Designing a minibinder for an MBL fold metallo-hydrolase from Deferribacterales

Target sequence: MKLEHMVVRPLFVNCFFLSDDEGNLVIFDPGGDADLIINKIETENLKPKMILNTHGHFDHIGAVSELKEKYNIPFYIHKDDEFLLGQSRNHAALFGAEPAPVPTADRYVKDGDEIEFGGGKIKVLHTPGHTPGGVCYFIERVNAVITGDTLFCEGVGRSDFPYADHSQLIEGIAHKLLTLDDSVTVHPGHEEFSTIGWEKNNNPYLKRL

Starting binder: SRYLYIVVVRRTKDENGEPQYEIYLYRLDLKTGERELLSAFVQSEPPDGFEDLKDGEVSYFPFFADRI

Modelled complex:
């Protein structure tokens, strides 16, 4: 089982690829560059099975519709972020990004869900606060947690949107993420990777914990 | 932050004389001074926050994208 990533434009989101030994593939947060994502899939003979999103912001969903159509695969998101999908075109334009077709959620994830993949499990952790439906995906087999815009290296997601809640975000990080093993690698929606142990000791937003 | 993102919005007229908005997204590397065009498109509706542009007018919106 292998976890890889591609940094996708226009806002340089980390799109993740979880593949098993048979080339079955889970795609996380395909935020853009659908052509490059498709090229990776085709040249490596991967078999896409599903799209799992951490949250519904425009820069994390930009390639979802195209990938769903091309590979006939389901798109999963937490139900509480569904409203963001319909707002994504306006938000993209505000930040200078060309609007993408609005994707339709095929299925929902919720806290505590376990998705079977490659003889292991992808565990869903609901960590609201950046968005109401923000989730992290914990993948024990690769000792990694995909955190979207909940937890960054020495940062946390912004929480100044009308639907956001900073205290809720920090509580979710403390209870759902900081309780994972210190060696677990943090795979955020933007920028550098770190570990749970590193964030416990060095994240300025977590000091009061 | 190393990168500053800049949205540039220009209000113009389409071939029928109706308002249209040219929208550009640039990334400026603050360390090197280099600028990269990340996106360019046109739409008929003003983006939120650019509703008051006049014909021929240009406005700018800088931001750091590490926490959208």
């Amino acid at each position: 089982m292998k976890l890889e990533h591609m940094v996708v434009r226009p806002l340089f989101v980390n799109c993740f690829f979880l593949s098993d030994d048979e080339g079955n593939l889970v795609i996380f947060d395909p935020g853009g560059d659908a052509d490059l994502i498709i090229n990776k899939i085709e040249t490596e003979n991967l078999k896409p099975k599903m799209i799992l999103n951490t949250h519904g912001h425009f820069d994390h969903i930009g390639a979802v519709s195209e990938l769903k159509e091309k590979y006939n695969i389901p798109f999963y998101i937490h139900k509480d972020d569904e409203f963001l999908l319909g707002q994504s075109r306006n938000h993209a334009a505000l930040f200078g990004a060309e609007p993408a077709p609005v994707p339709t959620a095929d299925r929902y994830v919720k806290d505590g869900d376990e998705i079977e993949f490659g003889g292991g499990k992808i565990k869903v952790l609901h960590t609201p606060g950046h968005t109401p439906g923000g989730v992290c995906y914990f993948i024990e087999r690769v000792n990694a947690v995909i955190t979207g815009d909940t937890l960054f290296c020495e940062g946390v997601g912004r929480s100044d949107f009308p639907y956001a809640d900073h205290s809720q975000l920090i509580e979710g990080i403390a209870h759902k993420l900081l309780t994972l093993d210190d060696s677990v690698t943090v795979h955020p929606g933007h920028e550098e990777f770190s570990t749970i142990g590193w964030e416990k000791n060095n994240n300025p937003y977590l000091k009061r914990l | 932050s190393r990168y500053l993102y800049i949205v540039v919005v220009r209000r113009t007229k389409d071939e029928n004389g109706e308002p249209q908005y040219e929208i550009y997204l640039y990334r400026l590397d603050l360390k090197t001074g280099e600028r990269e065009l990340l996106s360019a498109f046109v739409q008929s509706e003003p983006p939120d926050g650019f509703e008051d542009l006049k014909d021929g007018e240009v406005s700018y919106f800088p931001f750091f994208a590490d926490r959208i």

All structures here are modelled, and every effect on binding is a prediction, not a measurement.

Variant 1. R67L replaces a binder loop arginine that rests against target Arg158. The modelled interface is essentially unchanged, and the starting binder stays. Leu67 still contacts Arg158 and adds a backbone hydrogen bond to it, while binder Ile68 loses one to target His130. The two changes may offset each other.

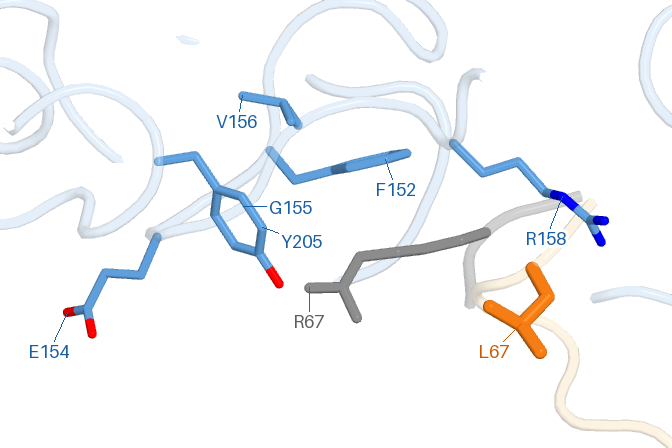
R67L near target Phe152 and Arg158, with the old side chain gray, the new one orange and target residues blue. Dashes in these pictures mark polar contacts in a single prediction; the discussion ignores those that don't recur across predictions.

Variant 2. E36N/Q43L/F61W/D66Q alters the binder's Glu36 salt bridge to target Arg9, Gln43's faint contact with target Ala93 and Pro99, Phe61's packing on target Phe95, and Asp66, near the like-charged target Glu191. The variant underperforms badly in silico and is dropped. No reliable pose emerges, so any benefit from relieving the charge repulsion cannot be separated from the other edits.

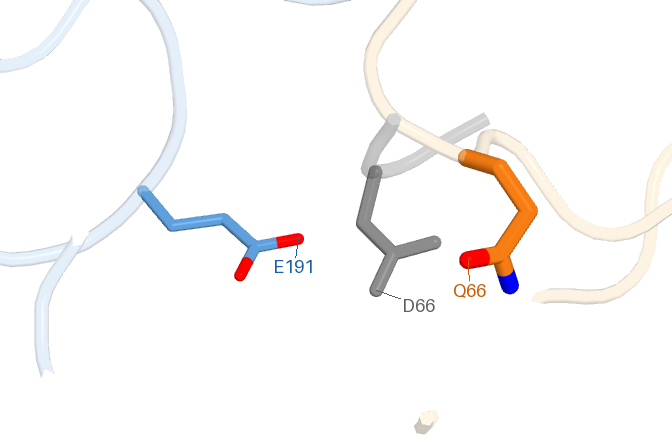
D66Q beside target Glu191.

Variant 3. L38A shortens a side chain in the binder's third strand that lies against target Pro10 and Phe12. The modelled interface improves, making this the best design so far. Ala38 keeps both contacts, and other residues shift. Binder Glu36 trades its Arg9 salt bridge for packing on Phe12, and binder Arg67 gains target Phe152 and a salt bridge to target Glu191. Binder Val7 leaves target Phe95, and Ser39's hydrogen bond moves from the backbone of target Gly96 to that of Glu98. A methyl group probably lets the sheet settle differently against this hydrophobic patch.

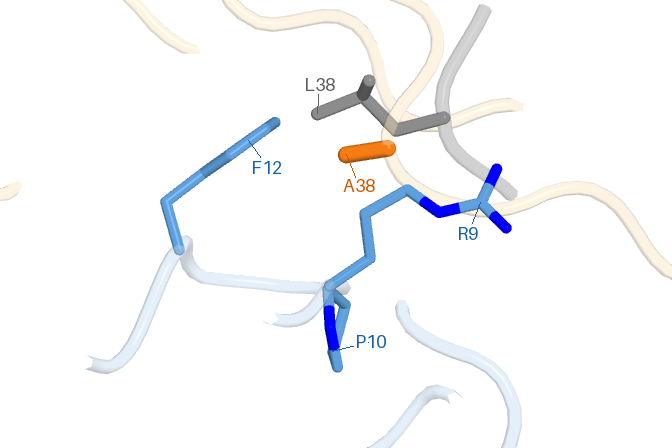
L38A with target Arg9, Pro10 and Phe12.

Variant 4. A40K lengthens a third-strand binder residue that only grazes target Glu98. By the score it is level with the best design so far, and it is not kept. Lys40 also just brushes Glu98, forming no salt bridge despite the opposite charge.

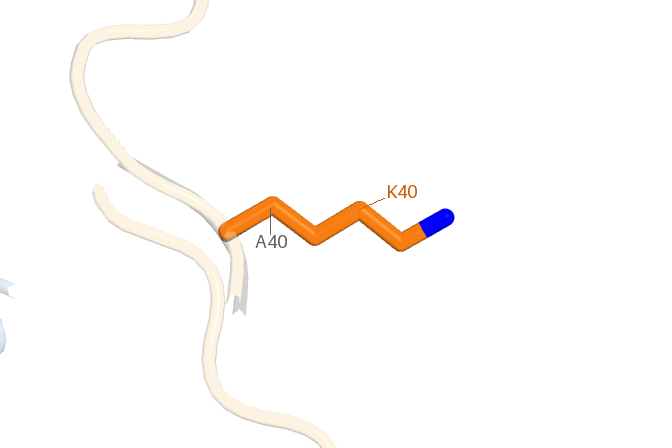
A40K, with no target residue close enough to draw.

Variant 5. R2F/L37I/F41E/I68T changes binder Arg2 and Leu37, which skim target Glu192 and Arg9, respectively. It also replaces Phe41, which covers target Ala97, Glu98 and Pro99, and Ile68, which contacts target Leu11 and Phe95 and makes a backbone hydrogen bond to His130. The modelled interface deteriorates sharply, leaving no dependable pose, and the edits are discarded. Making two hydrophobic contacts polar is a plausible cause, though neither is tested alone.

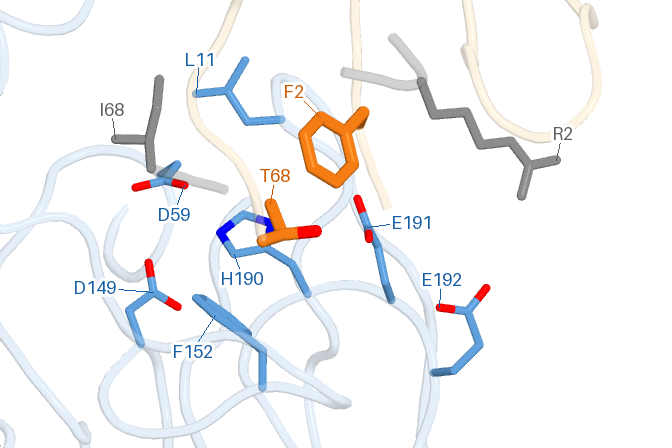
I68T and R2F overlaid on the earlier pose, with target Leu11, His190 and Glu192.

Variant 6. R2M/V7L/R27Y/E36D edits binder Arg2, at the fringe near target Glu192, Val7, on target Gly96, and Arg27 and Glu36, both against target Phe12. The result is far inferior by the score and is set aside. The binder cannot be placed with confidence. Crowding at Gly96 or Phe12 is possible, but no single edit can be blamed.

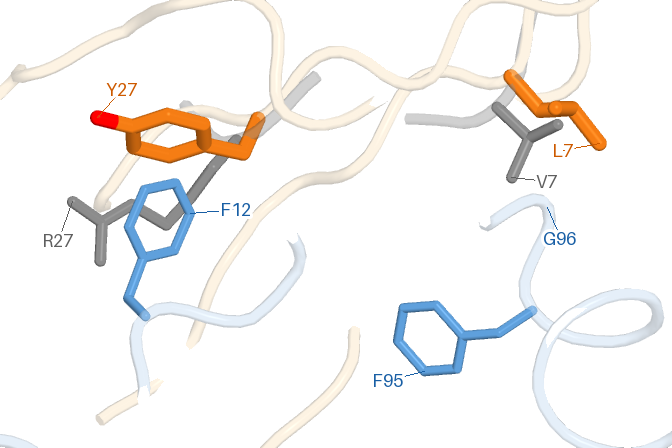
V7L and R27Y with target Phe12, Phe95 and Gly96.

Variant 7. E36I/A38E/F41L/R67H changes binder Glu36 and Ala38 at the target's Pro10/Phe12 patch, and Phe41 over target Ala97 to Pro99. It also replaces Arg67, which contacts target Phe152 and His190, hydrogen-bonds to the Cys153 backbone and pairs with Glu191. In silico this variant underperforms heavily, and it is not kept. Ile36 has no stable contact, Glu38 forms a salt bridge with target Arg9, Leu41 reaches only Glu98, and His67 moves to target Arg158. The new charge pair apparently cannot make up for the lost packing.

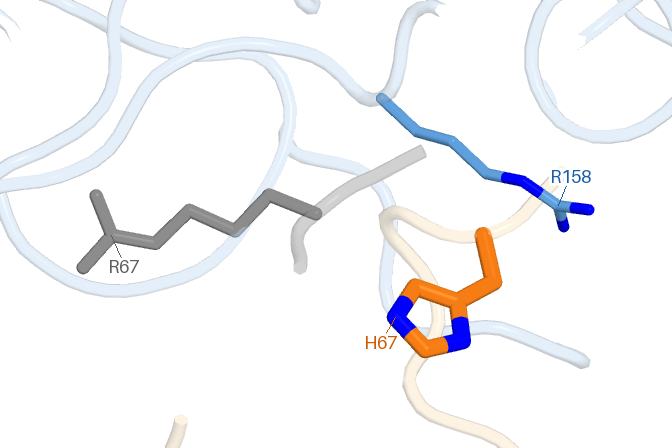
R67H near target Arg158, with the old binder overlaid on the new pose.

Variant 8. E36D shortens the binder glutamate lying against target Phe12. The modelled interface holds steady, so Glu36 stays. Asp36 still touches Phe12, and binder Leu37 gains a backbone hydrogen bond to target Arg9. Either acid seems to fit, which suggests that this edit alone does not explain variant 6.

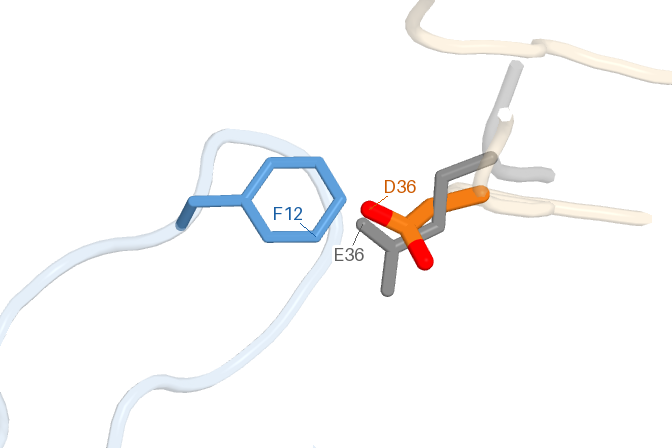
E36D beside target Phe12.

Variant 9. Y5L/V7L/E36Y/F41R replaces binder Tyr5 on target Leu11, Val7 on target Gly96, Glu36 on target Phe12 and Phe41 on target Ala97 to Pro99. The modelled interface deteriorates severely, and the variant is dropped. With no trustworthy pose to inspect, the loss of two aromatic contacts is only a candidate explanation.

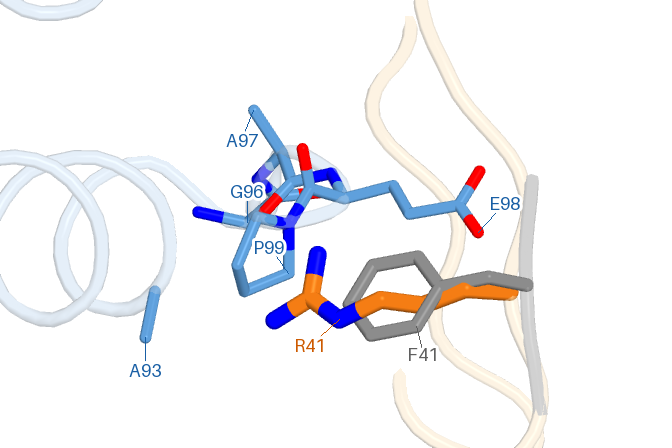
F41R overlaid on the earlier pose, with target Ala97, Glu98 and Pro99.

Variant 10. R67D reverses the charge of the binder residue that pairs with target Glu191 and contacts Phe152, Cys153 and His190. This variant is markedly inferior by the score, so Arg67 remains. No convincing pose is found. Since neutral leucine was tolerated in the starting binder, repulsion from Glu191 is a likelier cause than simply losing arginine.

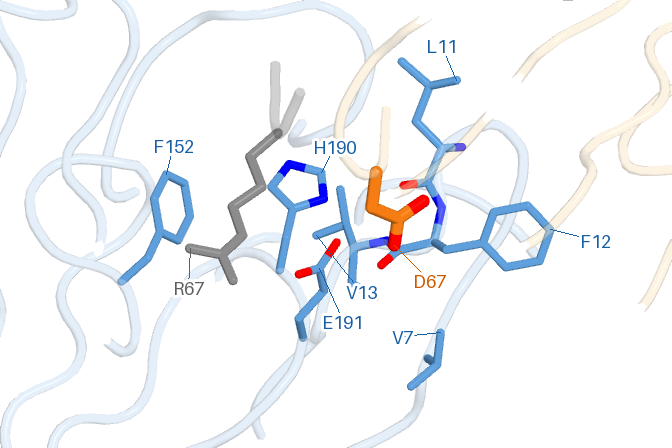
R67D overlaid on the earlier pose, with target Phe152, His190 and Glu191.

Variant 11. Y3I/L25I/E36W/A38G edits binder Tyr3, which skims target Glu191, Leu25 on target Gly96, Glu36 on target Phe12, and Ala38 on target Pro10 and Phe12. It underperforms by a wide margin in silico and is discarded. The binder's placement becomes uncertain. Glycine may loosen the strand and tryptophan may crowd Phe12, but these effects cannot be told apart.

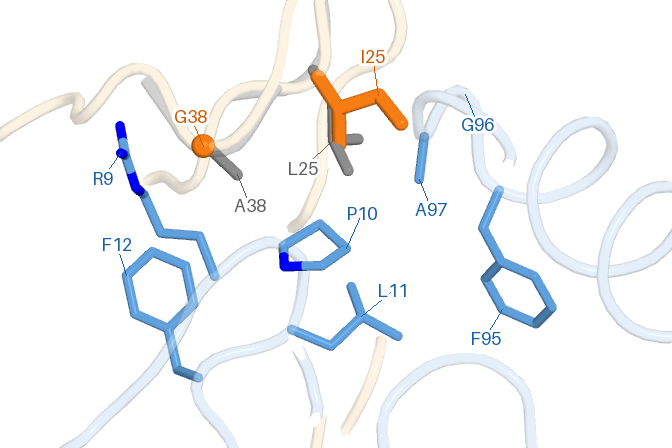
L25I and A38G overlaid on the earlier pose, with target Pro10, Phe12 and Gly96.

Variant 12. R67Q puts a neutral amide in place of the binder arginine that contacts target Phe152, Cys153, His190 and Glu191. The variant is superior by the score and becomes the best design so far, carrying L38A with it. Gln67 gives up those contacts for a backbone hydrogen bond to target Arg158. Binder Tyr3 now packs on Glu191, and Ile68 loses its bond to target His130. An uncharged polar group may suit a spot between acidic and basic residues. The Arg158 bond alone does not explain the gain, since Leu67 also made it.

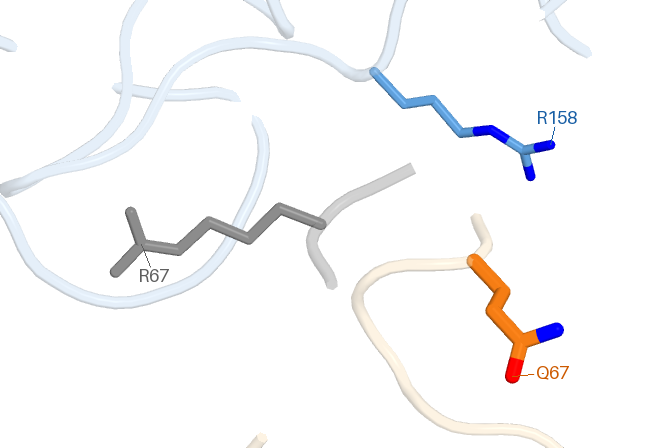
R67Q near target Arg158, with the old binder overlaid on the new pose.

Variant 13. R27H replaces the arginine in the binder's second strand that lies on target Phe12. The modelled interface deteriorates, and Arg27 is retained. His27 still touches Phe12, so the contacts do not explain the loss. Arginine's longer, positively charged side chain may interact better with the aromatic ring.

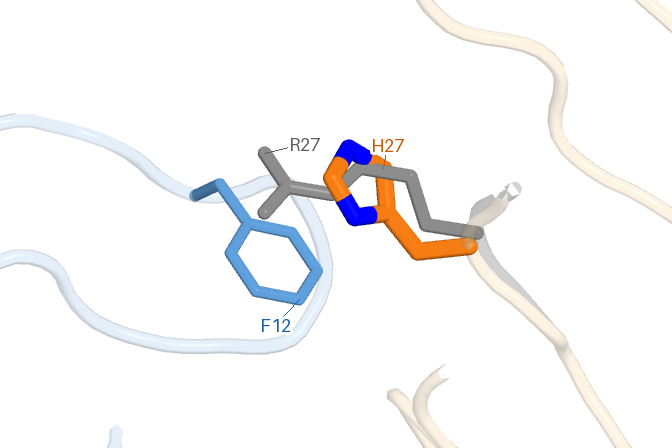
R27H beside target Phe12.

Variant 14. R35V edits a third-strand binder residue with no lasting target contact. It performs about equally in silico and is not adopted. Val35 makes no stable contact either, so the position probably contributes little to the interface.

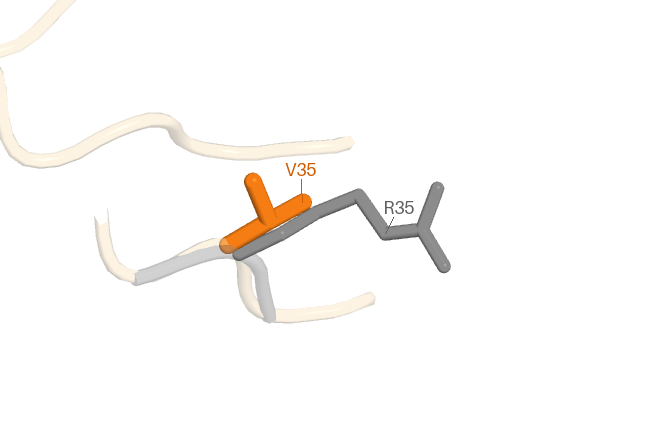
R35V, with no target residue within drawing range.

Variant 15. L25K/R27N/E36Q/F63Y changes binder Leu25, which lightly touches target Pro10, Leu11 and Phe95 to Ala97, along with Arg27 and Glu36 on Phe12, and Phe63 on Phe95. The modelled interface deteriorates greatly, and the edits are dropped. No pose is reliable. Lysine in nonpolar surroundings and the loss of Arg27 are plausible contributors, though neither is isolated here.

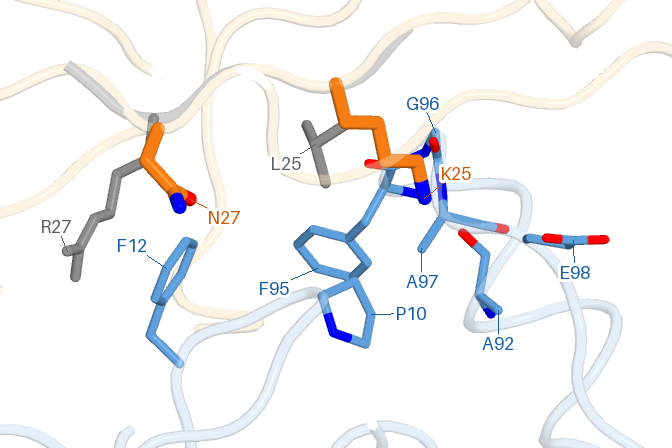
L25K and R27N overlaid on the earlier pose, with target Pro10, Phe12 and Phe95.

Variant 16. E18N neutralizes a second-strand binder residue that makes no steady contact with the target. The score shows no real difference, and Glu18 stays. Asn18 is likewise out of contact, so this charge seems unimportant.

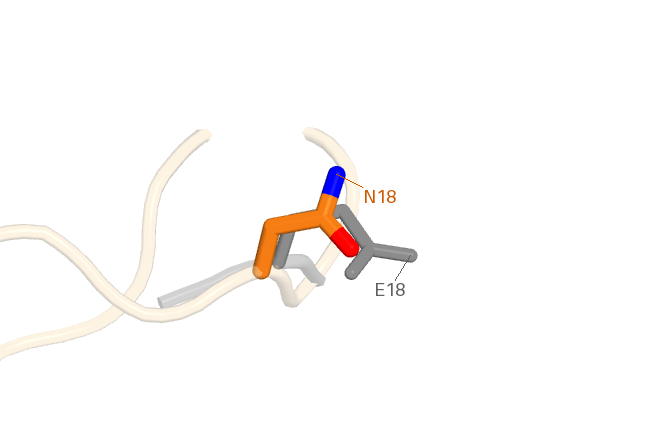
E18N, with no target residue near enough to show.

Variant 17. V7F/A38L/S39T/F41V alters binder Val7 on target Gly96, Ala38 on target Pro10 and Phe12, Ser39, bonded to the target Glu98 backbone, and Phe41 over target Ala97 to Pro99. It is much inferior by the score and is not kept. No credible pose results. The starting binder accommodated Leu38, so extra bulk at position 7 or reduced coverage at 41 may matter more.

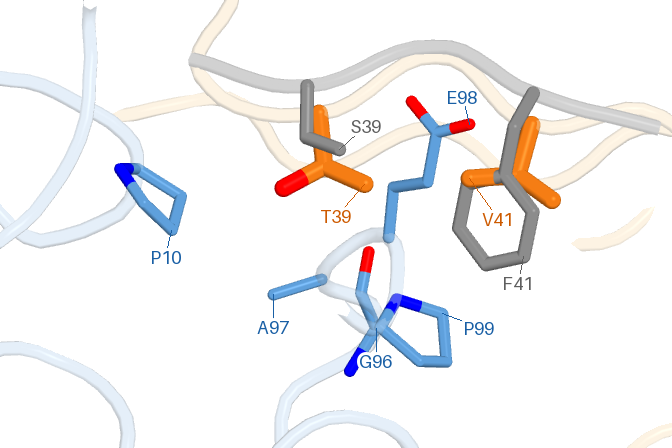
F41V and S39T overlaid on the earlier pose, with target Ala97, Glu98 and Pro99.

Variant 18. K54E/V58T/S59G/P62A changes a binder loop residue and three residues of its fourth strand, none in steady contact with the target. This variant outperforms the best design so far in silico, and all four edits are kept. The new residues make no stable target contacts either, so contacts do not explain the gain. An effect on the binder's own fold is possible, but no edit can be credited individually.

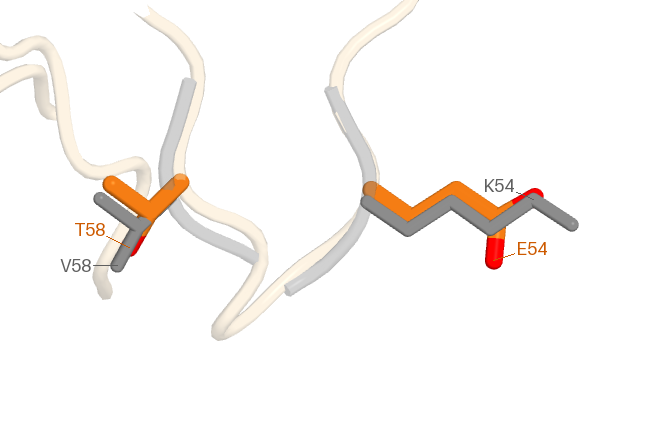
K54E and V58T, with no target residue close enough to draw.

The best design overall is variant 18, which carries L38A/K54E/V58T/S59G/P62A/R67Q. It is far superior to the starting binder by the score, and its interface is predicted with confidence.

Final binder: SRYLYIVVVRRTKDENGEPQYEIYLYRLDLKTGERELASAFVQSEPPDGFEDLEDGETGYFAFFADQI

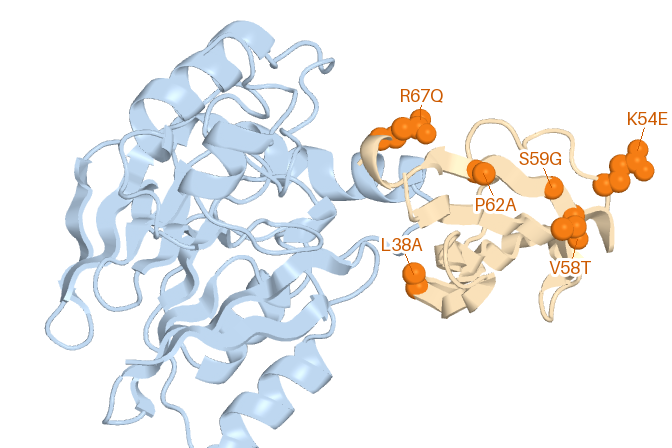
The final complex, with the target pale blue, the binder pale orange and side chains that differ from the start as orange spheres.

The predictions favor a binder sheet that covers two target stretches, Pro10 to Phe12 and Phe95 to Pro99. On the first, binder Tyr5 packs on Leu11 and Phe12, and Arg27, an acid at 36 and Ala38 gather around Phe12. Single edits support arginine over histidine at 27, alanine over leucine at 38, and either glutamate or aspartate at 36.

On the second, aliphatic binder residues Val7 and Ile23 meet Gly96, Ser39 bonds to the Glu98 backbone, and aromatic Phe41 covers Ala97 to Pro99. Binder Phe63 contacts Phe95, and Ile68 spans Phe95 and Leu11. Keeping these side chains is the cautious choice, although they were either left untouched or changed only in groups.

At the edge, where binder Tyr3 meets target Glu191, the predictions favor neutral glutamine at 67 and strongly disfavor aspartate. Salt bridges appear dispensable, since two of the improvements each gave one up. Avoid changing several contacting residues at once: every such variant fared far worse in the models.